# Fitting a nanobody to an Archaeoglobus fulgidus protein

A leucine on a target loop offers a binder two kinds of grip: a greasy side chain to pack against and a backbone to hydrogen bond with. It belongs to the dinitrogenase iron-molybdenum cofactor biosynthesis domain-containing protein of Archaeoglobus fulgidus, and our binder is a 122-residue nanobody. Every structure here is computed, and every verdict on binding is a prediction rather than a measurement.

Target: MRVAMPILDQKDGLRVAPHFGKARRFYILDLESGKSSVVEIPEAEKGRGRMIAEILREKGVSVVVCRNIGEGALERLKEAGIEVRKTDKSNPDDAVEDLRV

Starting nanobody: QVQLQESGGGLVQAGDSLRLSCTTSGSTSRNIIMGWFRQAPGEEREFGASILGSRVTYYADSVKGRFTISRDNAKNTVYLQMNSLKAEDTAVYYCAARELKISSYNSRYDYWGQGTQVTVSS

Backbone model:
Amino acid sequence: MRVAMPILDQKDGLRVAPHFGKARRFYILDLESGKSSVVEIPEAEKGRGRMIAEILREKGVSVVVCRNIGEGALERLKEAGIEVRKTDKSNPDDAVEDLRV
Amino acid sequence: QVQLQESGGGLVQAGDSLRLSCTTSGSTSRNIIMGWFRQAPGEEREFGASILGSRVTYYADSVKGRFTISRDNAKNTVYLQMNSLKAEDTAVYYCAARELKISSYNSRYDYWGQGTQVTVSS
């Protein structure tokens, strides 16, 4: 299982980005191996939610942890078979403790 | 330096339940991802279950529906509830941990316990 979260462009900390569709980077964690990686999201004028959902699906992501997400992006994640768990926390340790279905 | 100590292993009969515990000590950092692995004699260590925080869980197919991972952060302890045990569950069970970091650290699970033996007799 791989879990992804949108992250801020901060070089000295892991922070959950406030808006899924605007994030430039995603942190991906594999719960089996414990390996992690950062995926950069290309600029896009349209269809950014669809592009992100496709990238995450190709990376084998099963779950997204995010703060705010638009209905269109949520629909694209569901179509890709990706579950969404919501949080209002920016600190990732607190975010994964305070997940909402 | 983080130390993990497993406990709760032993000899049980097929169909029995057993609860393993993994306590973290000596830690000054959060180990937000915890997992259970197992190794039967002559086999490679295999993944059993993991938990991210207290709520996101993942299981190997071989234990799914029979094993439950849970966490008590107040006790710095992760549990593995093993139900409907089978002879093929016989192994040394290891607890493992890592942190959430964007580091050059090419990590898998960083910290490992010494293991606890589980033996399931038929």
């Amino acid at each position: 299982m791989r879990v992804a979260m949108p992250i801020l462009d901060q070089k000295d900390g892991l922070r959950v980005a406030p808006h899924f569709g605007k994030a430039r980077r995603f942190y991906i964690l594999d719960l089996e191996s414990g390996k992690s990686s950062v995926v950069e999201i290309p600029e896009a004028e349209k269809g950014r939610g669809r592009m992100i959902a496709e990238i995450l699906r190709e990376k084998g992501v099963s779950v997204v942890v995010c703060r705010n997400i638009g209905e269109g992006a949520l629909e694209r994640l569901k179509e890709a078979g990706i579950e969404v768990r919501k949080t209002d926390k920016s600190n990732p340790d607190d975010a994964v403790e305070d997940l909402r279905v | 330096q983080v130390q993990l100590q497993e406990s709760g292993g032993g000899l049980v009969q097929a169909g029995d339940s057993l609860r393993l515990s993994c306590t973290t000590s000596g830690s000054t950092s959060r180990n937000i991802i915890m997992g259970w692995f197992r190794q039967a004699p002559g086999e490679e260590r295999e993944f059993g279950a993991s938990i991210l925080g207290s709520r996101v869980t993942y299981y190997a197919d071989s234990v799914k529906g029979r094993f439950t991972i849970s966490r008590d952060n107040a006790k710095n302890t992760v549990y593995l509830q093993m139900n409907s045990l089978k002879a093929e569950d016989t192994a040394v069970y290891y607890c493992a941990a890592r942190e959430l970091k964007i580091s050059s650290y090419n990590s898998r699970y960083d910290y490992w316990g010494q293991g606890t033996q589980v033996t399931v007799s038929s």

That leucine is target L31. Numbering runs sequentially along each chain, without an antibody scheme. Mutations are always in the binder, and each variant is compared with the working design, the best so far.

## L52F/Y58M

Problem. Does L52F/Y58M, in CDR2, favour binding or disfavour it?

Solution. It strongly disfavours predicted binding. Binder L52 originally nestles among target V3, L29, L31 and V96, while binder Y58 meets target M1 and L31. Phenylalanine may crowd that hydrophobic patch, but the variant has no reliable pose, and either mutation could be responsible.

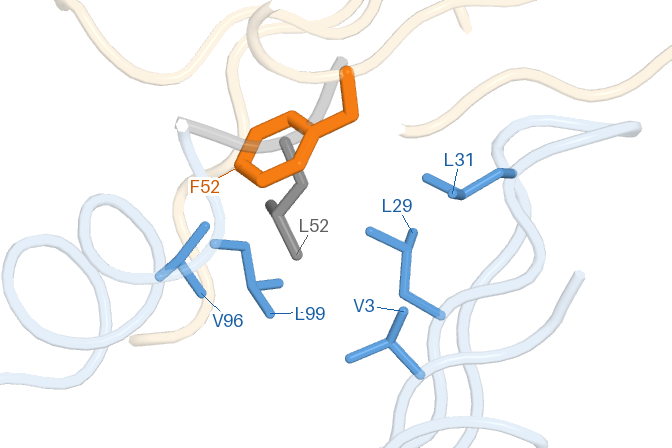
L52F beside target V3, L29, L31 and V96, with the old side chain gray, the new orange and target residues blue. Only one of the repeated predictions is pictured each time, with dashes for its possible hydrogen bonds; a bond that most other predictions lack is treated as absent in the text.

## I33V/Y109T

Problem. As we decide what to keep, should I33V/Y109T bind worse than the working design?

Solution. Yes, far worse in the prediction, with no trustworthy placement. In CDR1, I33 had touched target L29. In CDR3, Y109 had hydrogen bonded to the target's L31 backbone and lain against its S33 and G34. Either shorter replacement may fail to reach.

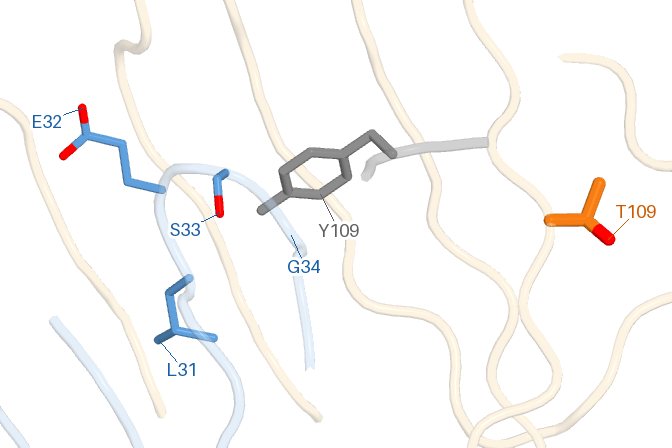
Y109T, laid onto the earlier pose, with target L31, E32, S33 and G34.

## R55G

Problem. Is R55G, in CDR2, likely to strengthen binding?

Solution. No, predicted binding falls sharply and the pose becomes uncertain. Binder R55 only grazes target E97 and L99, so contacts do not explain this. Glycine might make the loop too flexible.

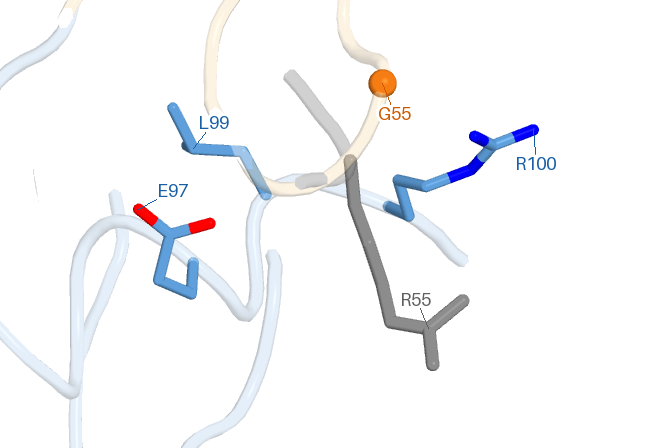
R55G near target E97, L99 and R100.

## R30H/G53S

Problem. Does R30H/G53S help binding or hinder it?

Solution. It greatly hinders modelled binding, leaving no dependable pose. R30 in CDR1 had rested on target D93 and formed a salt bridge with target D94, which a mostly neutral histidine would struggle to keep. G53 in CDR2 skims target V96 and E97, where a side chain may not fit.

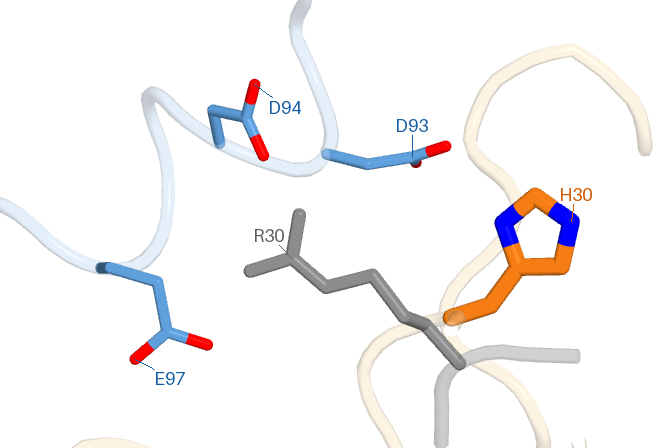
R30H near target D93, D94 and E97.

## R30S/G53T

Problem. Should we expect R30S/G53T to bind worse than the working design?

Solution. Yes, it is predicted to be far worse, again without a convincing pose. Both variants at these positions remove the charge facing target D94 and replace the glycine, so we cannot separate the two explanations.

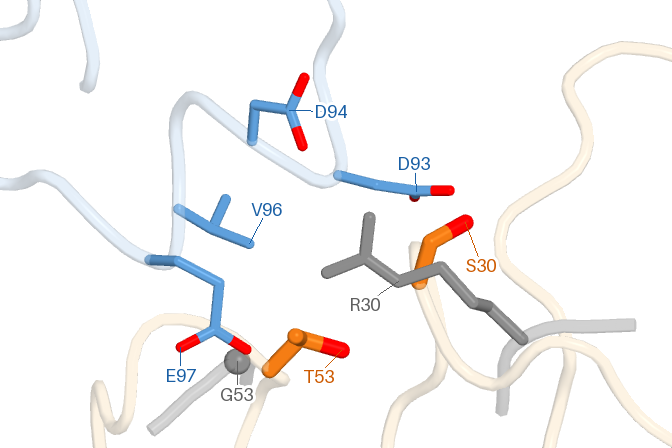
R30S/G53T, laid onto the earlier pose, with target D93, D94, V96 and E97.

## R98N/K101M

Problem. Is R98N/K101M, in CDR3, likely to tighten binding?

Solution. No, it is expected to weaken it. Binder R98 hydrogen bonds to target Y27, S36 and the G34 backbone, and the shorter asparagine keeps only the last. Binder position 101 also loses its backbone bond to target Y27. New bonds from binder Y105 to target D9 and R25 apparently cannot compensate.

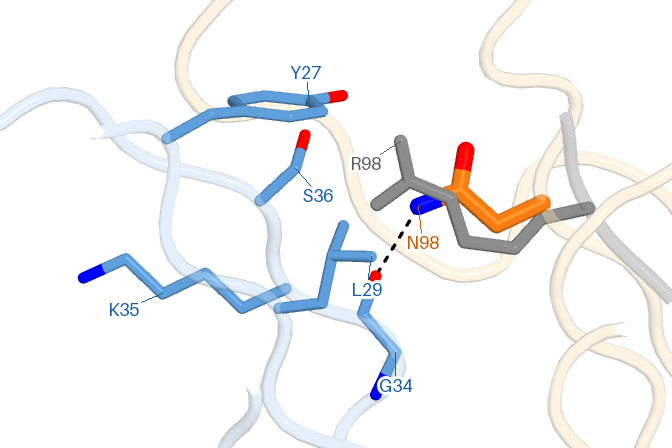
R98N with target Y27, L29, G34, K35 and S36.

## S50T/Y58W

Problem. Does S50T/Y58W, in CDR2, favour binding or disfavour it?

Solution. It heavily disfavours computed binding. Binder T50 keeps the bond to the target's L31 backbone, and W58 adds target E32 to its contacts with M1 and L31. Elsewhere, though, binder L52, N73 and R98 lose their holds on target L29, E97 and Y27, respectively. The added bulk may unsettle the wider fit, despite some new packing.

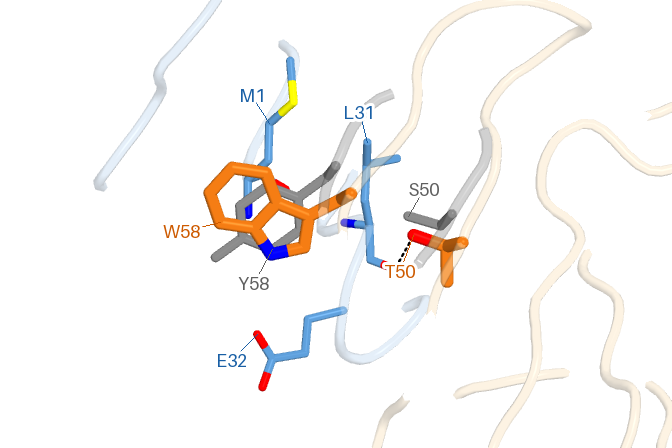
S50T/Y58W against target M1, L31 and E32.

## R108Q

Problem. Should R108Q, in CDR3, bind worse than the working design?

Solution. No, predicted binding is about the same. Arginine leans on target K35, whereas glutamine merely brushes target S33 and G34, suggesting that the original contact matters little. We keep the starting design.

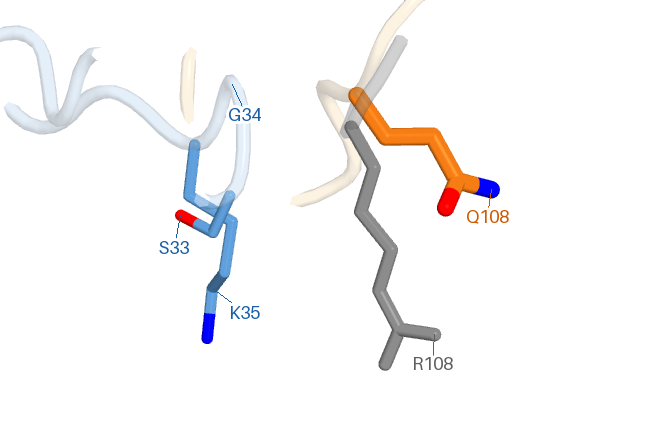
R108Q beside target S33, G34 and K35.

## I33L

Problem. Is I33L, in CDR1, likely to strengthen binding?

Solution. Yes, the prediction improves. Leucine keeps isoleucine's contact with target L29 and also reaches target L31. Moving the branch one carbon outward seems to suit this hydrophobic surface without adding volume. I33L enters the working design.

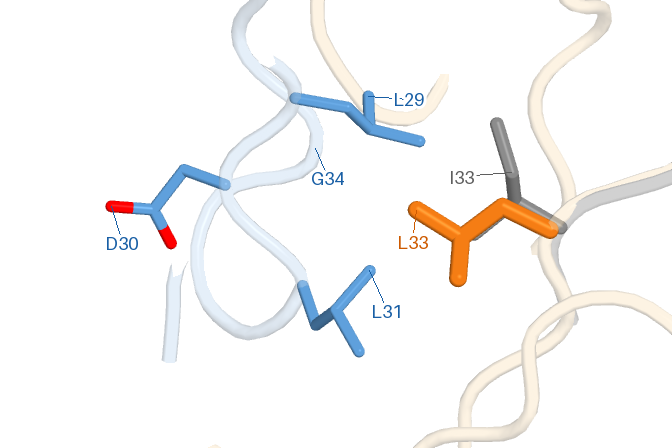
I33L with target L29, D30, L31 and G34.

## Y109L

Problem. Does Y109L, in CDR3, work for binding or against it?

Solution. Strongly against, as modelled. Leucine has no hydroxyl to offer the target's L31 backbone, and it loses the packing on target S33 and G34. The pose shifts, and binder L33 and L52 both leave target L29. This single mutation suggests that the tyrosine anchors the arrangement.

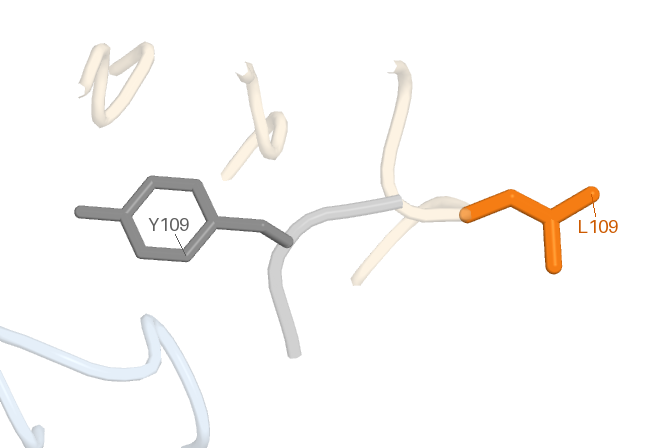
Y109L, with the earlier binder laid onto the variant's pose.

## R30V/R98I

Problem. Would you expect R30V/R98I to bind worse than the working design?

Solution. Yes, it is predicted to. Valine gives up the CDR1 salt bridge to target D94. Isoleucine in CDR3 still touches target G34 but cannot make arginine's hydrogen bonds. Binder Y105 and S107 gain bonds to target S36, seemingly too little to repay the losses.

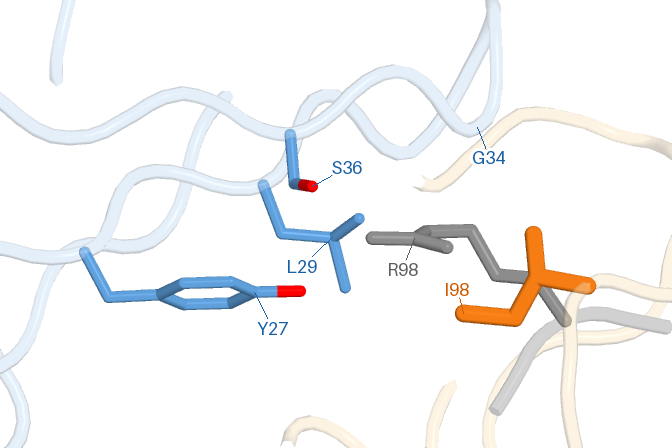
R98I with target Y27, L29, G34 and S36.

## V56E

Problem. Is V56E, in CDR2, likely to improve binding?

Solution. No, computed binding weakens. Valine only lightly touches the target, while glutamate contacts target M1 and V63 and forms a salt bridge with target R85. Stripping water from a charge among hydrophobic neighbours may cost more than the bridge returns.

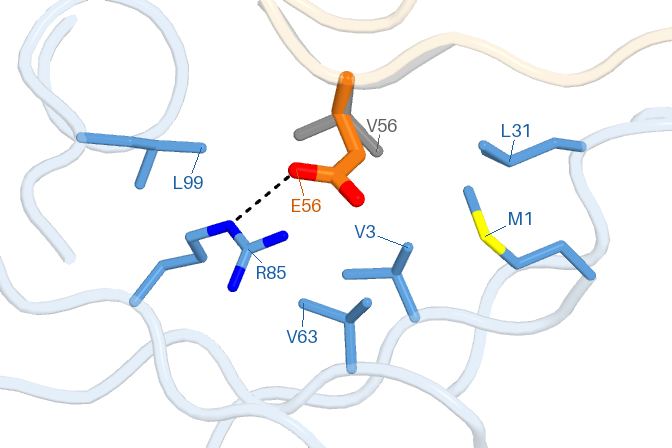
V56E among target M1, V3, L31, V63, R85 and L99.

## L100F

Problem. Does L100F, in CDR3, favour binding or disfavour it?

Solution. It disfavours predicted binding. Leucine sits against target P92, and phenylalanine adds target M5, Y27 and V96. The extra contacts do not explain the decline, though the rigid ring might fit only with strain.

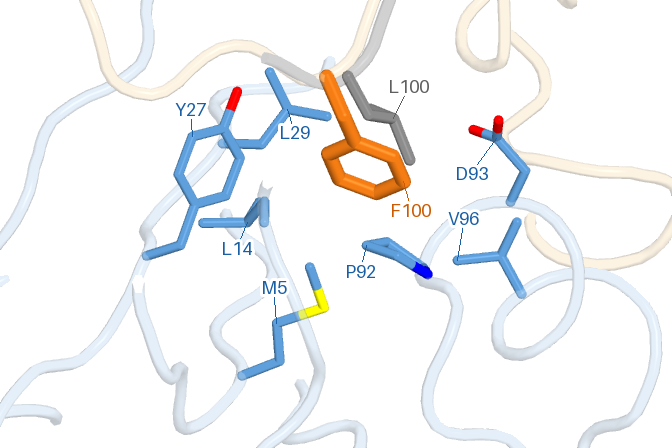
L100F among target residues including M5, Y27, P92 and V96.

## L52G/G53D

Problem. Should L52G/G53D, in CDR2, fall behind the working design?

Solution. Yes, far behind in predicted binding, with no credible pose. Glycine removes the side chain covering target V3, L29, L31 and V96, while aspartate would bring negative charge near target E97. Either could be damaging.

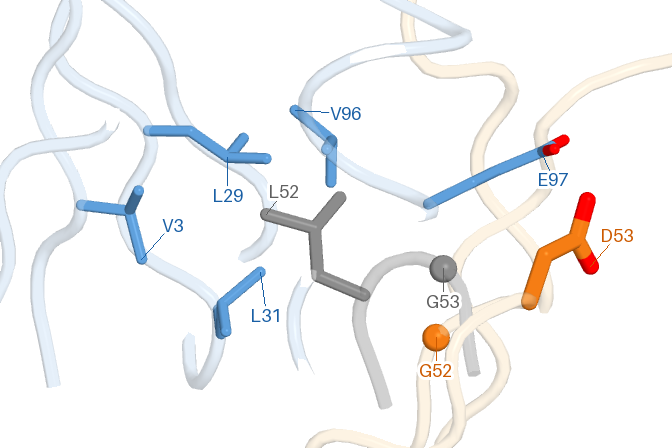
L52G/G53D with target V3, L29, L31, V96 and E97.

## Y58D/R108G

Problem. Is Y58D/R108G likely to strengthen binding?

Solution. Yes, modelled binding improves. D58 in CDR2 stays against target M1 and L31 and gains a hydrogen bond to the M1 backbone, despite the like charge of target E32 nearby. Position 108 in CDR3 makes only glancing contact before and after, but binder N106 now meets target K35 and bonds to the target's S36 backbone. Perhaps glycine lets the loop settle. We cannot credit either mutation alone, and both join the working design.

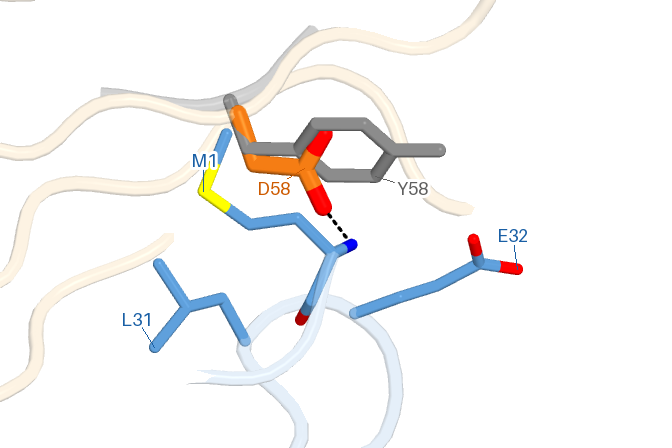
Y58D beside target M1, L31 and E32.

## G108Y

Problem. Does G108Y, in CDR3, help binding or hinder it?

Solution. It hinders predicted binding. Tyrosine turns a glancing touch into packing on target S33, but binder N106 loses its bond to target S36, and binder L100 leaves target V96. This fits the idea that glycine helps its neighbours into place, and G108 stays.

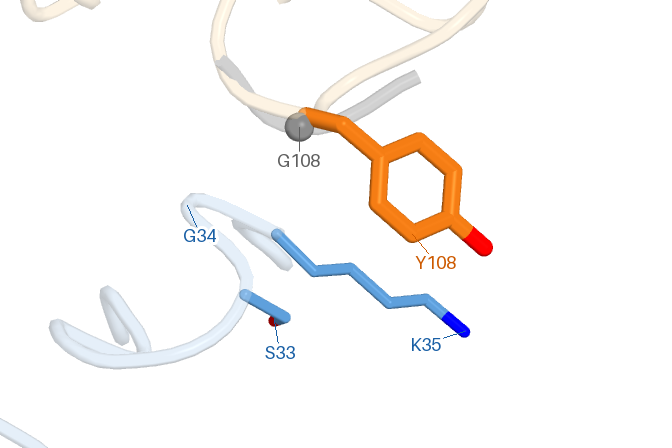
G108Y beside target S33, G34 and K35.

## What does this target want?

The best design overall carries I33L/Y58D/R108G. Its interface is confidently modelled, and it is predicted to bind far better than the start.

Final nanobody: QVQLQESGGGLVQAGDSLRLSCTTSGSTSRNILMGWFRQAPGEEREFGASILGSRVTDYADSVKGRFTISRDNAKNTVYLQMNSLKAEDTAVYYCAARELKISSYNSGYDYWGQGTQVTVSS

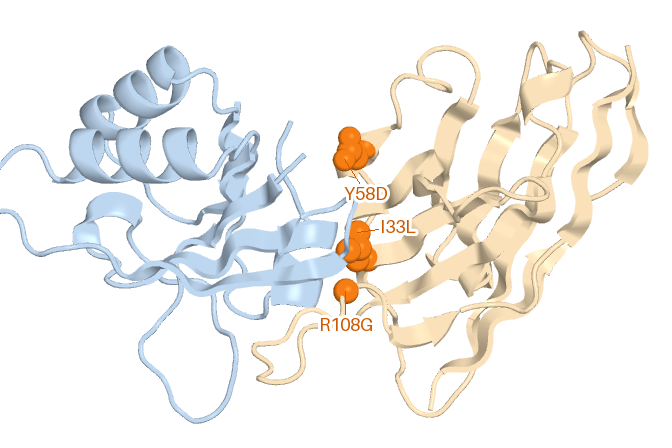
The final complex, with the target pale blue, the binder pale orange and the I33L/Y58D/R108G side chains as orange spheres.

The predictions favour leucines at binder positions 33 and 52, covering the hydrophobic patch around target L29 and L31, and leucine over phenylalanine at binder position 100, beside target P92.

Around that core, they favour polar side chains that reach the target's backbone: binder S50 and Y109 to target L31, binder R98 to target G34, and binder D58 and N106 to target M1 and S36, respectively. Arginine's length also lets it bond to target Y27 and S36. The support for binder D58 and G108 is strongest as a pair.

They argue against shortening binder Y109, replacing R55 with glycine, placing glutamate at 56 or putting tyrosine at 108. Paired mutations also counsel caution at binder R30, G53 and R98. On this surface, added contacts are a poor guide when they come with extra bulk or disturb existing hydrogen bonds.